# Mutating a minibinder against a YdeI/OmpD-associated protein

The target is a YdeI/OmpD-associated family protein from Bacteroidota, possibly a single domain of it.

Target sequence: MEELIIPEDLDEAFQHYAGSKEYFLGLSKSVKKMMLQWIVLAKRPDTRKKRIDEIAARAAEKDRPKQFQ

Starting binder sequence: SSRIEEVLEFLMNVAKENFNVKEFVEYLVDELLEDNGSSPEEIRKYAKKMKKEVGKSNDKDFWFAWEQVENEIEDVLDEYEKKKGKKKN

Folding the sequences together gives this model.
């Protein structure tokens, strides 16, 4: 079973950006997994928040962070 | 698995997905050095371990992906070591 778990802080960020969760969930499984891994790799909380906010804010614009282009 | 191993595995996936390897390597290896407290020697040790695992694969894309990642890692480590060698410009 390969099931992606959206962390609570990412899910909360999606609530602040209309349409962001729908866009994220529509990405391929491999891209979603890599974005979640990118969040987990952040050791500092401020880095983690920055990555989460970028994913959610870009997703609201139907886009992804530049690194994933 | 160590944080270094997690980063290296992620970078391999970056290369396999054709994302920007240079940007990710610069970002994540710098974090290993600055935030995780890893040394260049430790990172090279795990890179050699990864190279051995890649060498066991029959997947040419896997070999090319690693070669790209390895080259970018060495660039970042060399720049870091220059800065610690007190070169200023």
């Amino acid at each position: 079973m390969e099931e992606l778990i959206i962390p609570e802080d990412l899910d909360e960020a999606f609530q602040h950006y209309a349409g962001s969760k729908e866009y994220f969930l529509g990405l391929s499984k491999s891209v979603k997994k890599m974005m979640l891994q990118w969040i987990v790799l952040a050791k500092r909380p401020d880095t983690r928040k920055k990555r989460i906010d970028e994913i959610a804010a870009r997703a609201a614009e139907k886009d992804r962070p530049k690194q994933f282009q | 698995s160590s944080r270094i191993e997690e980063v290296l595995e992620f970078l391999m996936n970056v290369a396999k997905e054709n994302f920007n390897v240079k940007e990710f390597v610069e970002y994540l290896v710098d974090e290993l050095l600055e935030d995780n407290g890893s040394s260049p020697e430790e990172i090279r040790k795990y890179a050699k371990k990864m190279k051995k695992e890649v060498g066991k694969s029959n997947d040419k894309d896997f070999w090319f992906a690693w070669e790209q990642v390895e080259n970018e890692i060495e660039d970042v480590l060399d720049e870091y070591e220059k800065k610690k060698g007190k070169k200023k410009n």

All structures and binding effects described here, however plausible, are computed predictions rather than measurements.

## Trial 1

Problem. Asp35, in the binder's second helix, rests against target Arg44. What happens on mutating Asp35 to Ser?

Solution. Predicted binding is about the same, so the starting design remains the parent sequence, the best so far and the basis for the next trial. Serine only grazes target Arg44, which suggests that this contact contributes little.

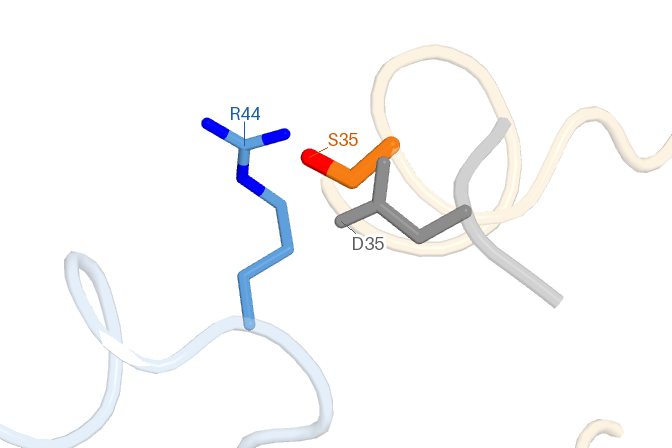
Asp35 to Ser beside target Arg44, with the old side chain in gray, the new one in orange and the target in blue. Only one of the repeated predictions is pictured each time, with dashes for its possible hydrogen bonds; the text counts only contacts that most of the models share.

## Trial 2

Problem. Val14, in the binder's first helix, lies against target Met34. How does Val14 to Asp fare?

Solution. It is predicted to diminish binding and is dropped. The binder can no longer be placed reliably on the target. A likely reason is that a carboxylate is costly to shield from water beside a nonpolar methionine.

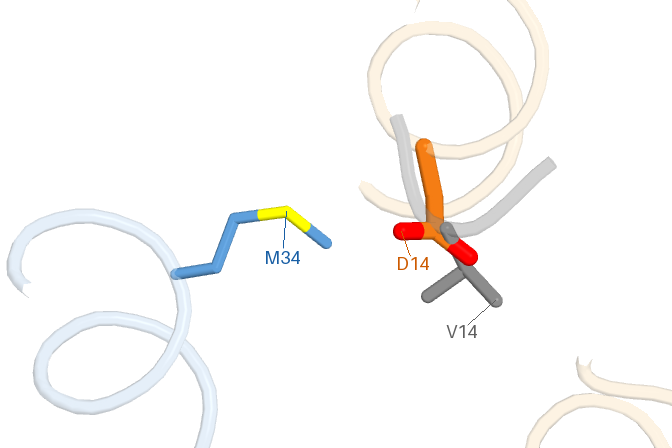
Val14 to Asp near target Met34, with the variant laid onto the parent's pose.

## Trial 3

Problem. Asp35 to Gly removes the binder side chain that meets target Arg44. Does it matter?

Solution. The variant ranks level with the parent sequence, which stays. Glycine makes no lasting contact with the target, so, as with serine, the aspartate appears dispensable.

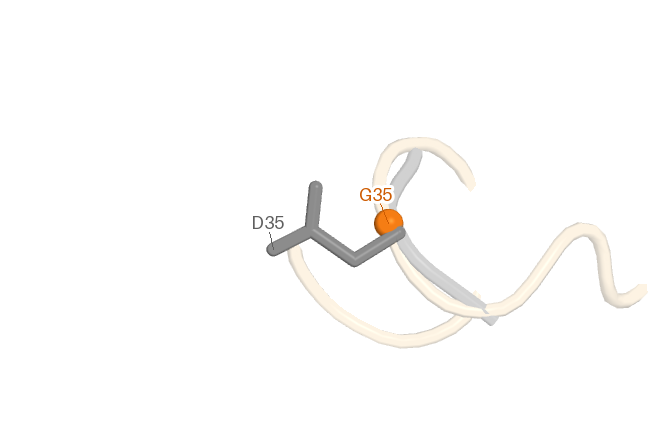
Asp35 to Gly, with the old binder laid onto the new pose and no target residue near enough to draw.

## Trial 4

Problem. Asn13, in the binder's first helix, touches target Met34. What does lengthening it, Asn13 to Gln, do?

Solution. Predicted affinity hardly moves, and the mutation is not kept. Glutamine also touches target Met34, so the two amides seem interchangeable here.

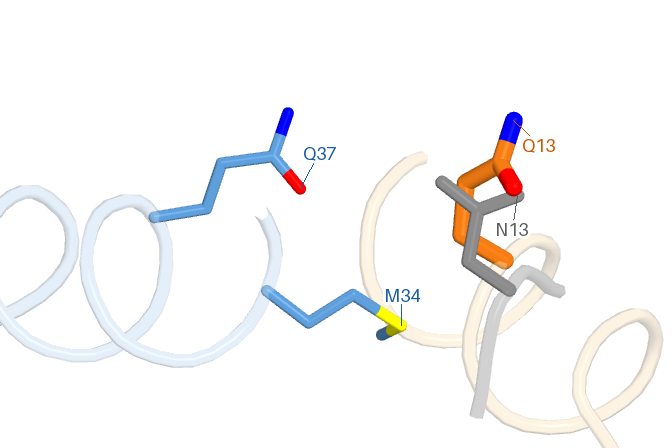
Asn13 to Gln, with target Met34 and Gln37.

## Trial 5

Problem. Asn13 to Gln now comes with Phe19 to Leu, in the binder loop after the first helix. Both old residues contact target Met34, and Phe19 also meets target Phe68. What is the effect?

Solution. The pair scores about the same as the parent sequence and is set aside. Both new residues preserve those contacts, suggesting that a hydrophobic side chain at position 19 can serve without an aromatic ring.

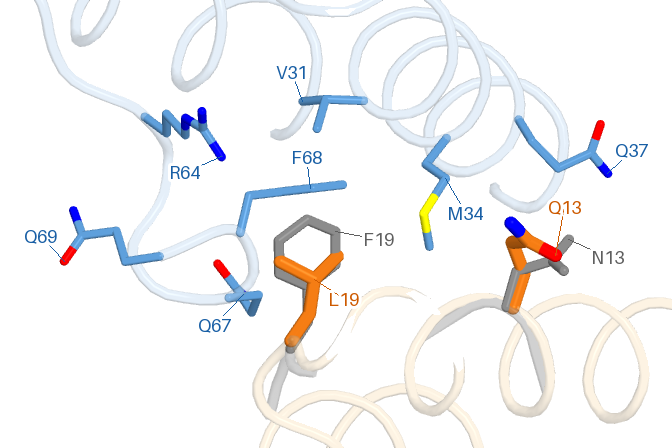
Phe19 to Leu and Asn13 to Gln, with target residues including Val31, Met34, Gln37 and Phe68.

## Trial 6

Problem. Arg3, early in the binder's first helix, only brushes target Leu41. How does Arg3 to His compare?

Solution. Predicted affinity rises, and this variant becomes the parent sequence. Histidine settles against target Leu41 and Lys43, and binder Val7 now reaches that leucine too. The compact, mostly neutral ring probably sits more easily near a lysine than a long, positive arginine does.

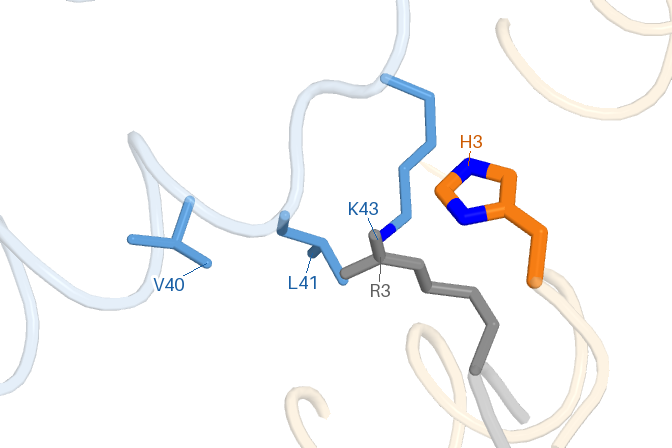
Arg3 to His, with target Val40, Leu41 and Lys43.

## Trial 7

Problem. Binder Phe19 now contacts target Val31, Met34 and Phe68, while Tyr27, in the binder's second helix, leans on target Trp38. What follows from Phe19 to Leu with Tyr27 to Glu?

Solution. The predicted gain is large, and both mutations enter the parent sequence. Glu27 forms hydrogen bonds with target Trp38 and Gln67 and a salt bridge with target Arg51. Leu19 still meets target Met34 and Phe68, while binder Leu28 loses its packing against target Leu41.

Glutamate is the likelier cause, since its carboxylate suits this cluster of hydrogen bond donors and positive charge, and Leu19 made no evident difference in trial 5. It is not tested alone, however.

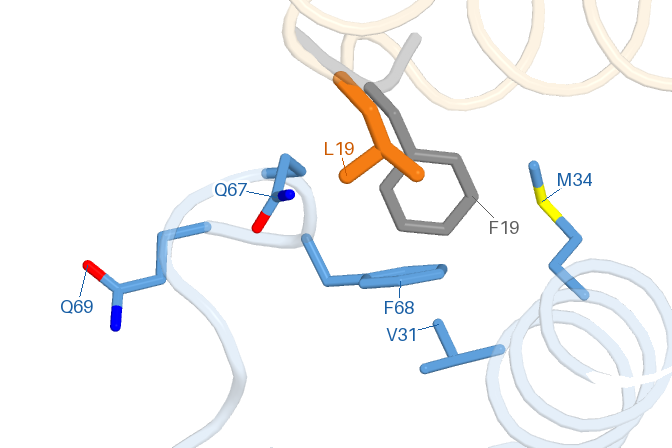
Phe19 to Leu, with target Val31, Met34, Gln67, Phe68 and Gln69.

## Trial 8

Problem. Phe10, in the binder's first helix, sits among target Met34, Gln37, Trp38 and Leu41. Where does Phe10 to Arg rank?

Solution. It ranks far lower and is discarded. No dependable bound arrangement emerges. The mutation probably removes a well-fitted ring from a largely nonpolar patch and leaves a charge there without a partner.

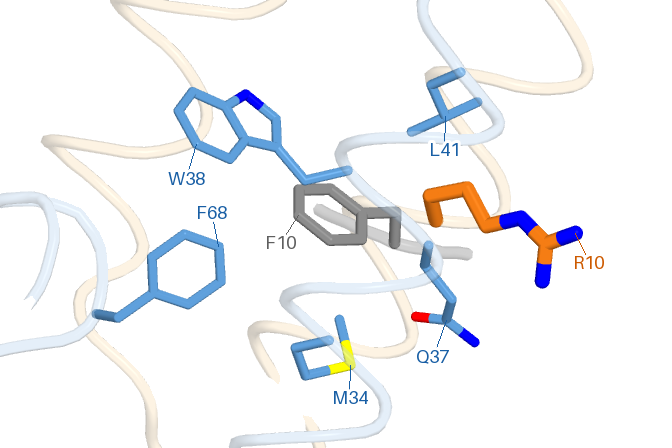
Phe10 to Arg, with target Met34, Gln37, Trp38, Leu41 and Phe68.

## Trial 9

Problem. Binder Val14 contacts target Met34. Glu23, in the binder's second helix, forms a salt bridge with target Lys66 and touches target Gln67. What do Val14 to Ala and Glu23 to Ala do together?

Solution. They are predicted to boost binding, and both join the parent sequence. Ala14 only skims target Met34, and Ala23 gives up the salt bridge but stays against target Gln67. Binder Asn20, in the loop, now packs against that glutamine, and their backbones form a hydrogen bond. Smaller side chains may let the loop settle closer, though neither mutation can be credited alone.

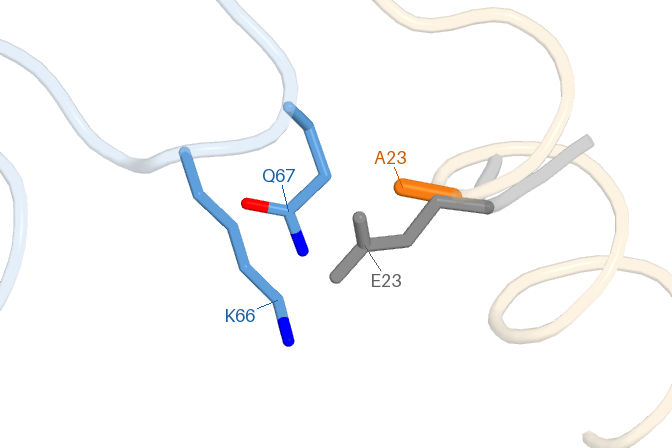
Glu23 to Ala, with target Lys66 and Gln67.

## Trial 10

Problem. Glu17, in the binder's first helix, hydrogen-bonds to target Ser30 and touches target Met34. Asn89, at the binder's end, has no persistent target contact. How do Glu17 to Met and Asn89 to Gln fare?

Solution. Predicted binding is essentially unchanged, and neither is kept. Met17 lies against target Ser30, Val31 and Met34, while Gln89 stays out of the interface. Added nonpolar contact may offset the lost hydrogen bond.

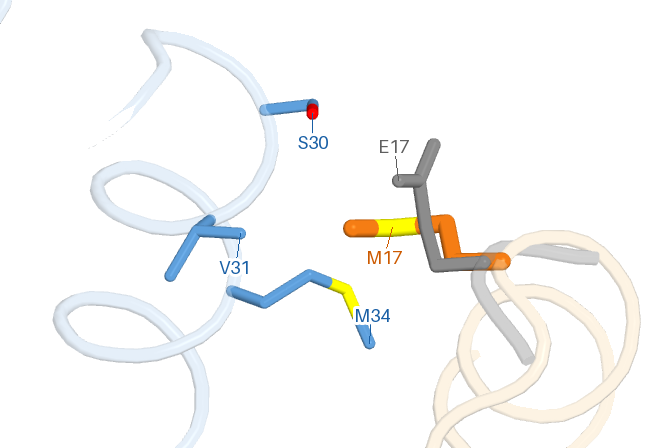
Glu17 to Met, with target Ser30, Val31 and Met34.

## Trial 11

Problem. Binder His3 rests on target Leu41 and Lys43, and binder Val7 now only grazes that leucine. What comes of His3 to Val with Val7 to Leu?

Solution. Predicted affinity falls, so the parent sequence stands. Val3 touches target Lys43 alone, and Leu7 finds no stable contact. Uncovering target Leu41 is a plausible cause, to which either mutation could contribute.

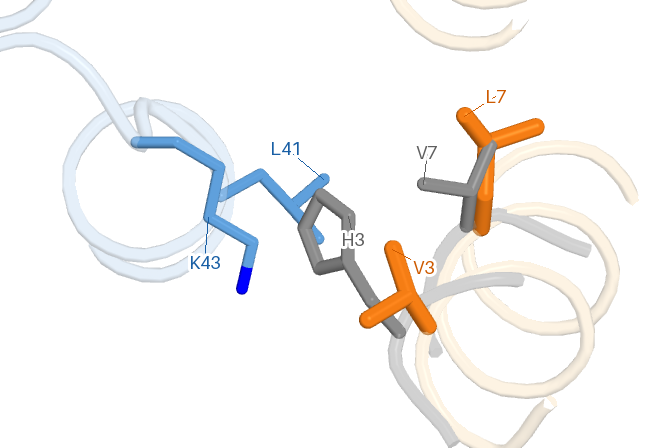
His3 to Val and Val7 to Leu, with target Leu41 and Lys43.

## Trial 12

Problem. In the binder's second helix, Leu28 lightly touches target Leu41 and Arg51, and Asn36 hydrogen-bonds to target Lys43. What is the effect of Leu28 to Met with Asn36 to Glu?

Solution. The variant ranks alongside the parent sequence and is not adopted. Met28 reaches target Trp38 and Leu41, while Glu36 touches target Lys43 without the hydrogen bond. The changes could cancel, or each could matter little.

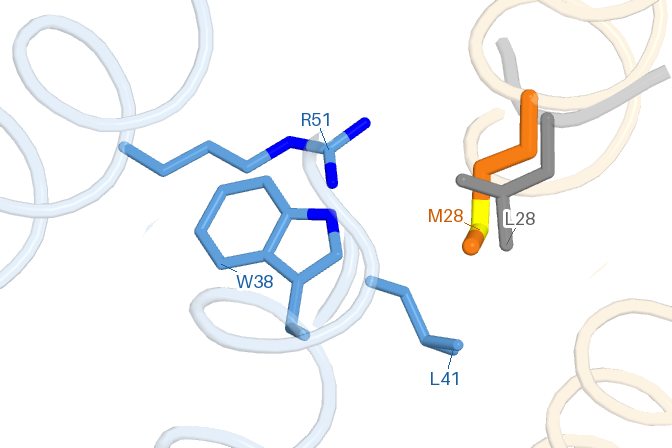
Leu28 to Met, with target Trp38, Leu41 and Arg51.

## Trial 13

Problem. Binder Asn20 lies against target Gln67, bonded backbone to backbone, and binder Glu27 engages target Trp38, Gln67 and Arg51. What happens with Asn20 to Phe and Glu27 to Asn?

Solution. There is a large predicted loss, and the pair is rejected. The binder's placement becomes uncertain. Asparagine at 27 is shorter and uncharged, so it cannot keep the salt bridge, and phenylalanine at 20 may disturb the loop. Either or both could be responsible.

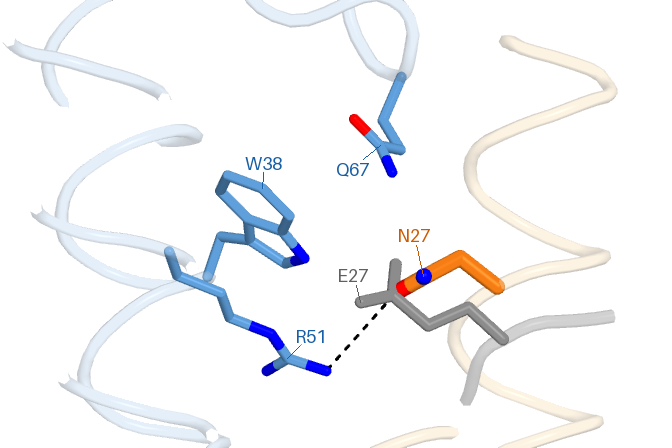
Glu27 to Asn, with target Trp38, Arg51 and Gln67.

## Trial 14

Problem. Binder Leu28 has only glancing contact with target Leu41 and Arg51. What does Leu28 to Met do alone?

Solution. Predicted affinity holds steady, and leucine stays. Methionine again lies against target Trp38 and Leu41, so added contact does not guarantee a predicted gain. This also suggests that Asn36 to Glu has little effect in trial 12.

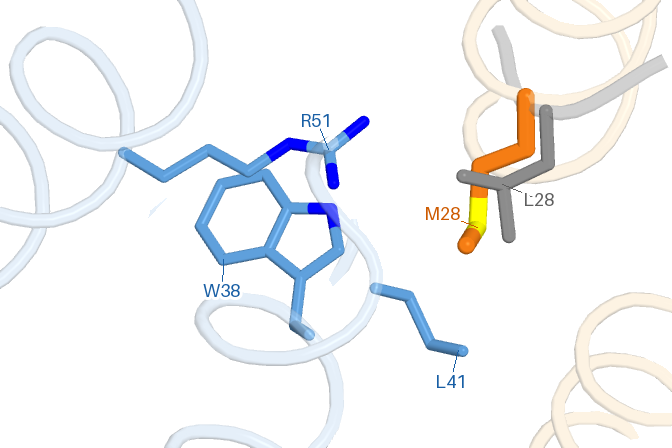
Leu28 to Met near target Trp38, Leu41 and Arg51.

## Trial 15

Problem. Binder Asn20 shares a backbone hydrogen bond with target Gln67, and Glu31, in the binder's second helix, forms a salt bridge with target Arg51. How do Asn20 to Leu and Glu31 to Trp fare?

Solution. The variant scores far below the parent sequence and is dropped. It has no trustworthy docked position. Tryptophan removes a charge partner for the arginine and adds bulk, while leucine may favor a different loop shape. As in trial 13, the role of Asn20 cannot be separated from that of the glutamate.

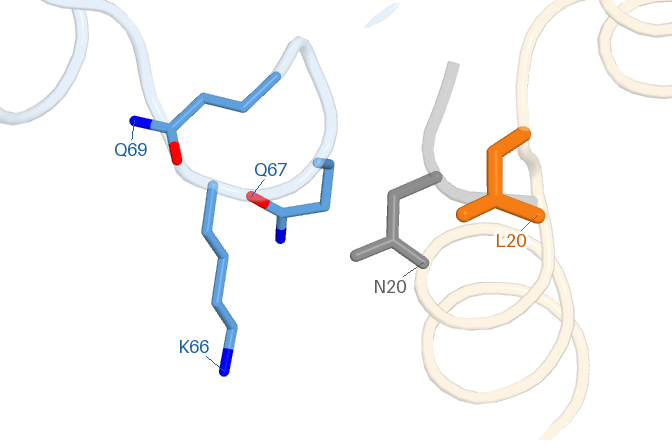
Asn20 to Leu, with the variant laid onto the parent's pose near target Lys66, Gln67 and Gln69.

## Trial 16

Problem. Binder Glu17 contacts target Ser30 and Met34. Phe24, in the binder's second helix, nestles against target Trp38, Gln67 and Phe68. What results from Glu17 to Ser with Phe24 to Trp?

Solution. Predicted affinity falls steeply, and neither mutation is kept. Ser17 loses the hydrogen bond and scarcely reaches target Met34. Trp24 retains the old contacts and adds a hydrogen bond to the backbone of target Gln67, but binder Asn20 and Ala23 lose their hold on that residue. The larger ring may push the loop away, though shortening residue 17 could also matter.

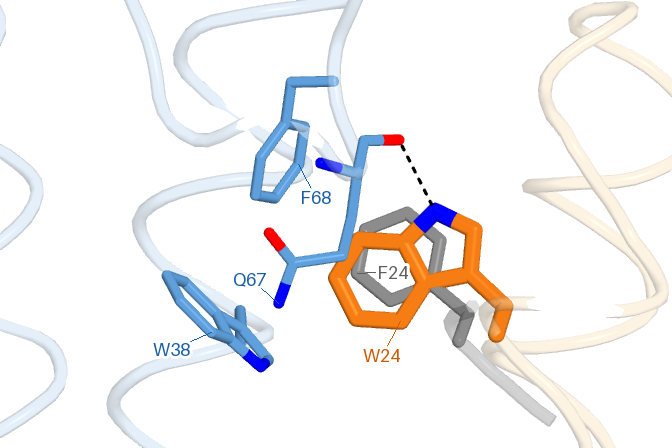
Phe24 to Trp, with target Trp38, Gln67 and Phe68.

## Trial 17

Problem. Binder Phe24 meets target Trp38, Gln67 and Phe68, and binder Glu31 pairs with target Arg51. Where does Phe24 to Met with Glu31 to Asp rank?

Solution. It ranks about even, leaving the parent sequence in place. Asp31 preserves the salt bridge, and Met24 keeps the old contacts except target Trp38. Binder Asn20 gains hydrogen bonds to the backbone of target Lys66 and Gln69, and binder Ala23 reaches that lysine. These additions may compensate for the missing ring.

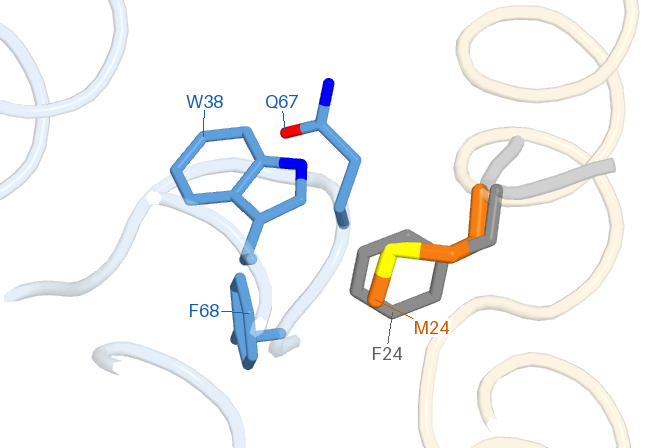
Phe24 to Met, with target Trp38, Gln67 and Phe68.

## Trial 18

Problem. Leu32 and Lys83, in the binder's second and fourth helices, make no sustained target contact. What do Leu32 to Met and Lys83 to Arg change?

Solution. Predicted binding stays much the same, and the pair is not carried forward. Neither new residue engages the target, although binder Asn36 gains packing against target Lys43. These conservative swaps outside the interface appear to be tolerated.

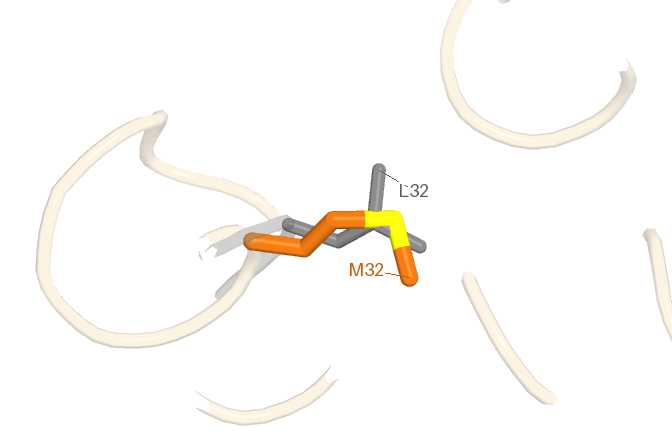
Leu32 to Met, with no target residue close enough to draw.

## Trial 19

Problem. Binder Phe10 contacts target Met34, Gln37, Trp38 and Leu41, and binder Asn13 touches the same methionine. What follows from Phe10 to Asn with Asn13 to Tyr?

Solution. The pair is predicted to diminish binding and is discarded. Asn10 retains only target Leu41, while Tyr13 lies on target Met34. Binder Asn20 and Ala23 gain contacts with target Lys66, apparently without making up the difference. Losing the phenylalanine is the likely cause, in line with trial 8, but the tyrosine's effect is not isolated.

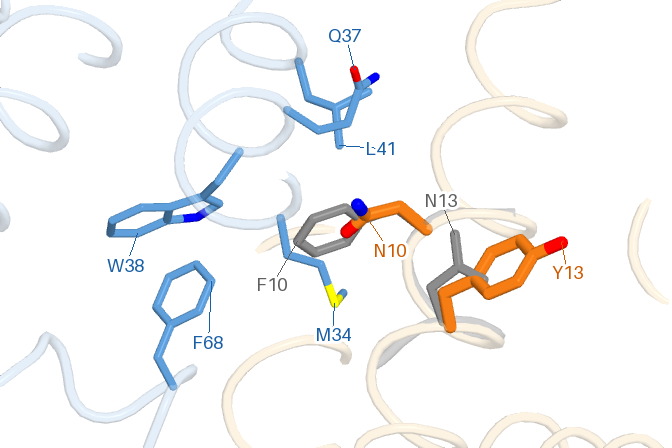
Phe10 to Asn and Asn13 to Tyr, with target Met34, Gln37, Trp38, Leu41 and Phe68.

## What the target wants from a binder

The best design carries Arg3 to His, Val14 to Ala, Phe19 to Leu, Glu23 to Ala and Tyr27 to Glu. It ranks far higher than the start, with a confidently predicted interface.

Final binder sequence: SSHIEEVLEFLMNAAKENLNVKAFVEELVDELLEDNGSSPEEIRKYAKKMKKEVGKSNDKDFWFAWEQVENEIEDVLDEYEKKKGKKKN

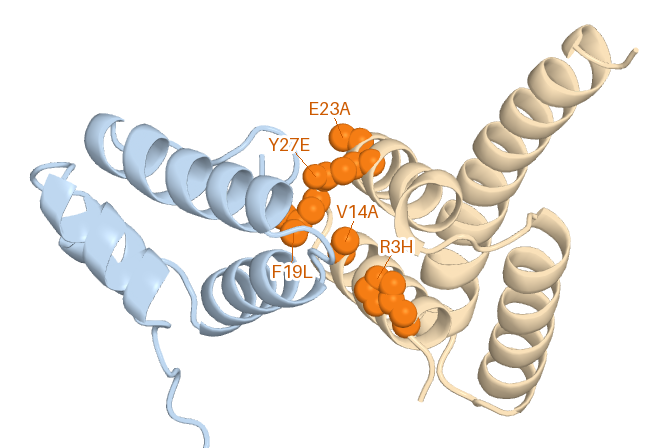
The final complex, with the target in pale blue, the binder in pale orange and side chains that differ from the start as orange spheres.

The predictions favor nonpolar cover for target Met34, Trp38, Leu41 and Phe68. Binder Phe10 is the clearest anchor, supported by leucine or phenylalanine at 19 and phenylalanine at 24, where methionine is tolerated alongside Asp31. Histidine at binder position 3 extends this surface toward target Lys43.

Beside that patch, they favor acidic binder residues facing target Arg51: glutamate at 27, which also bonds to target Trp38 and Gln67, and glutamate or aspartate at 31. They also favor alanines at binder positions 14 and 23, taken together, with binder Asn20 lying along the backbone of target Gln67. Binder positions 13, 28 and 35 tolerate modest changes without predicted benefit.

The predictions argue against arginine at binder position 10 and aspartate at 14, both charges beside nonpolar target surface. On the less certain evidence of paired mutations, they also disfavor a small polar residue at 10, Val3 with Leu7, Trp24 with Ser17, and a hydrophobic residue at 20 combined with the loss of either acid at 27 or 31.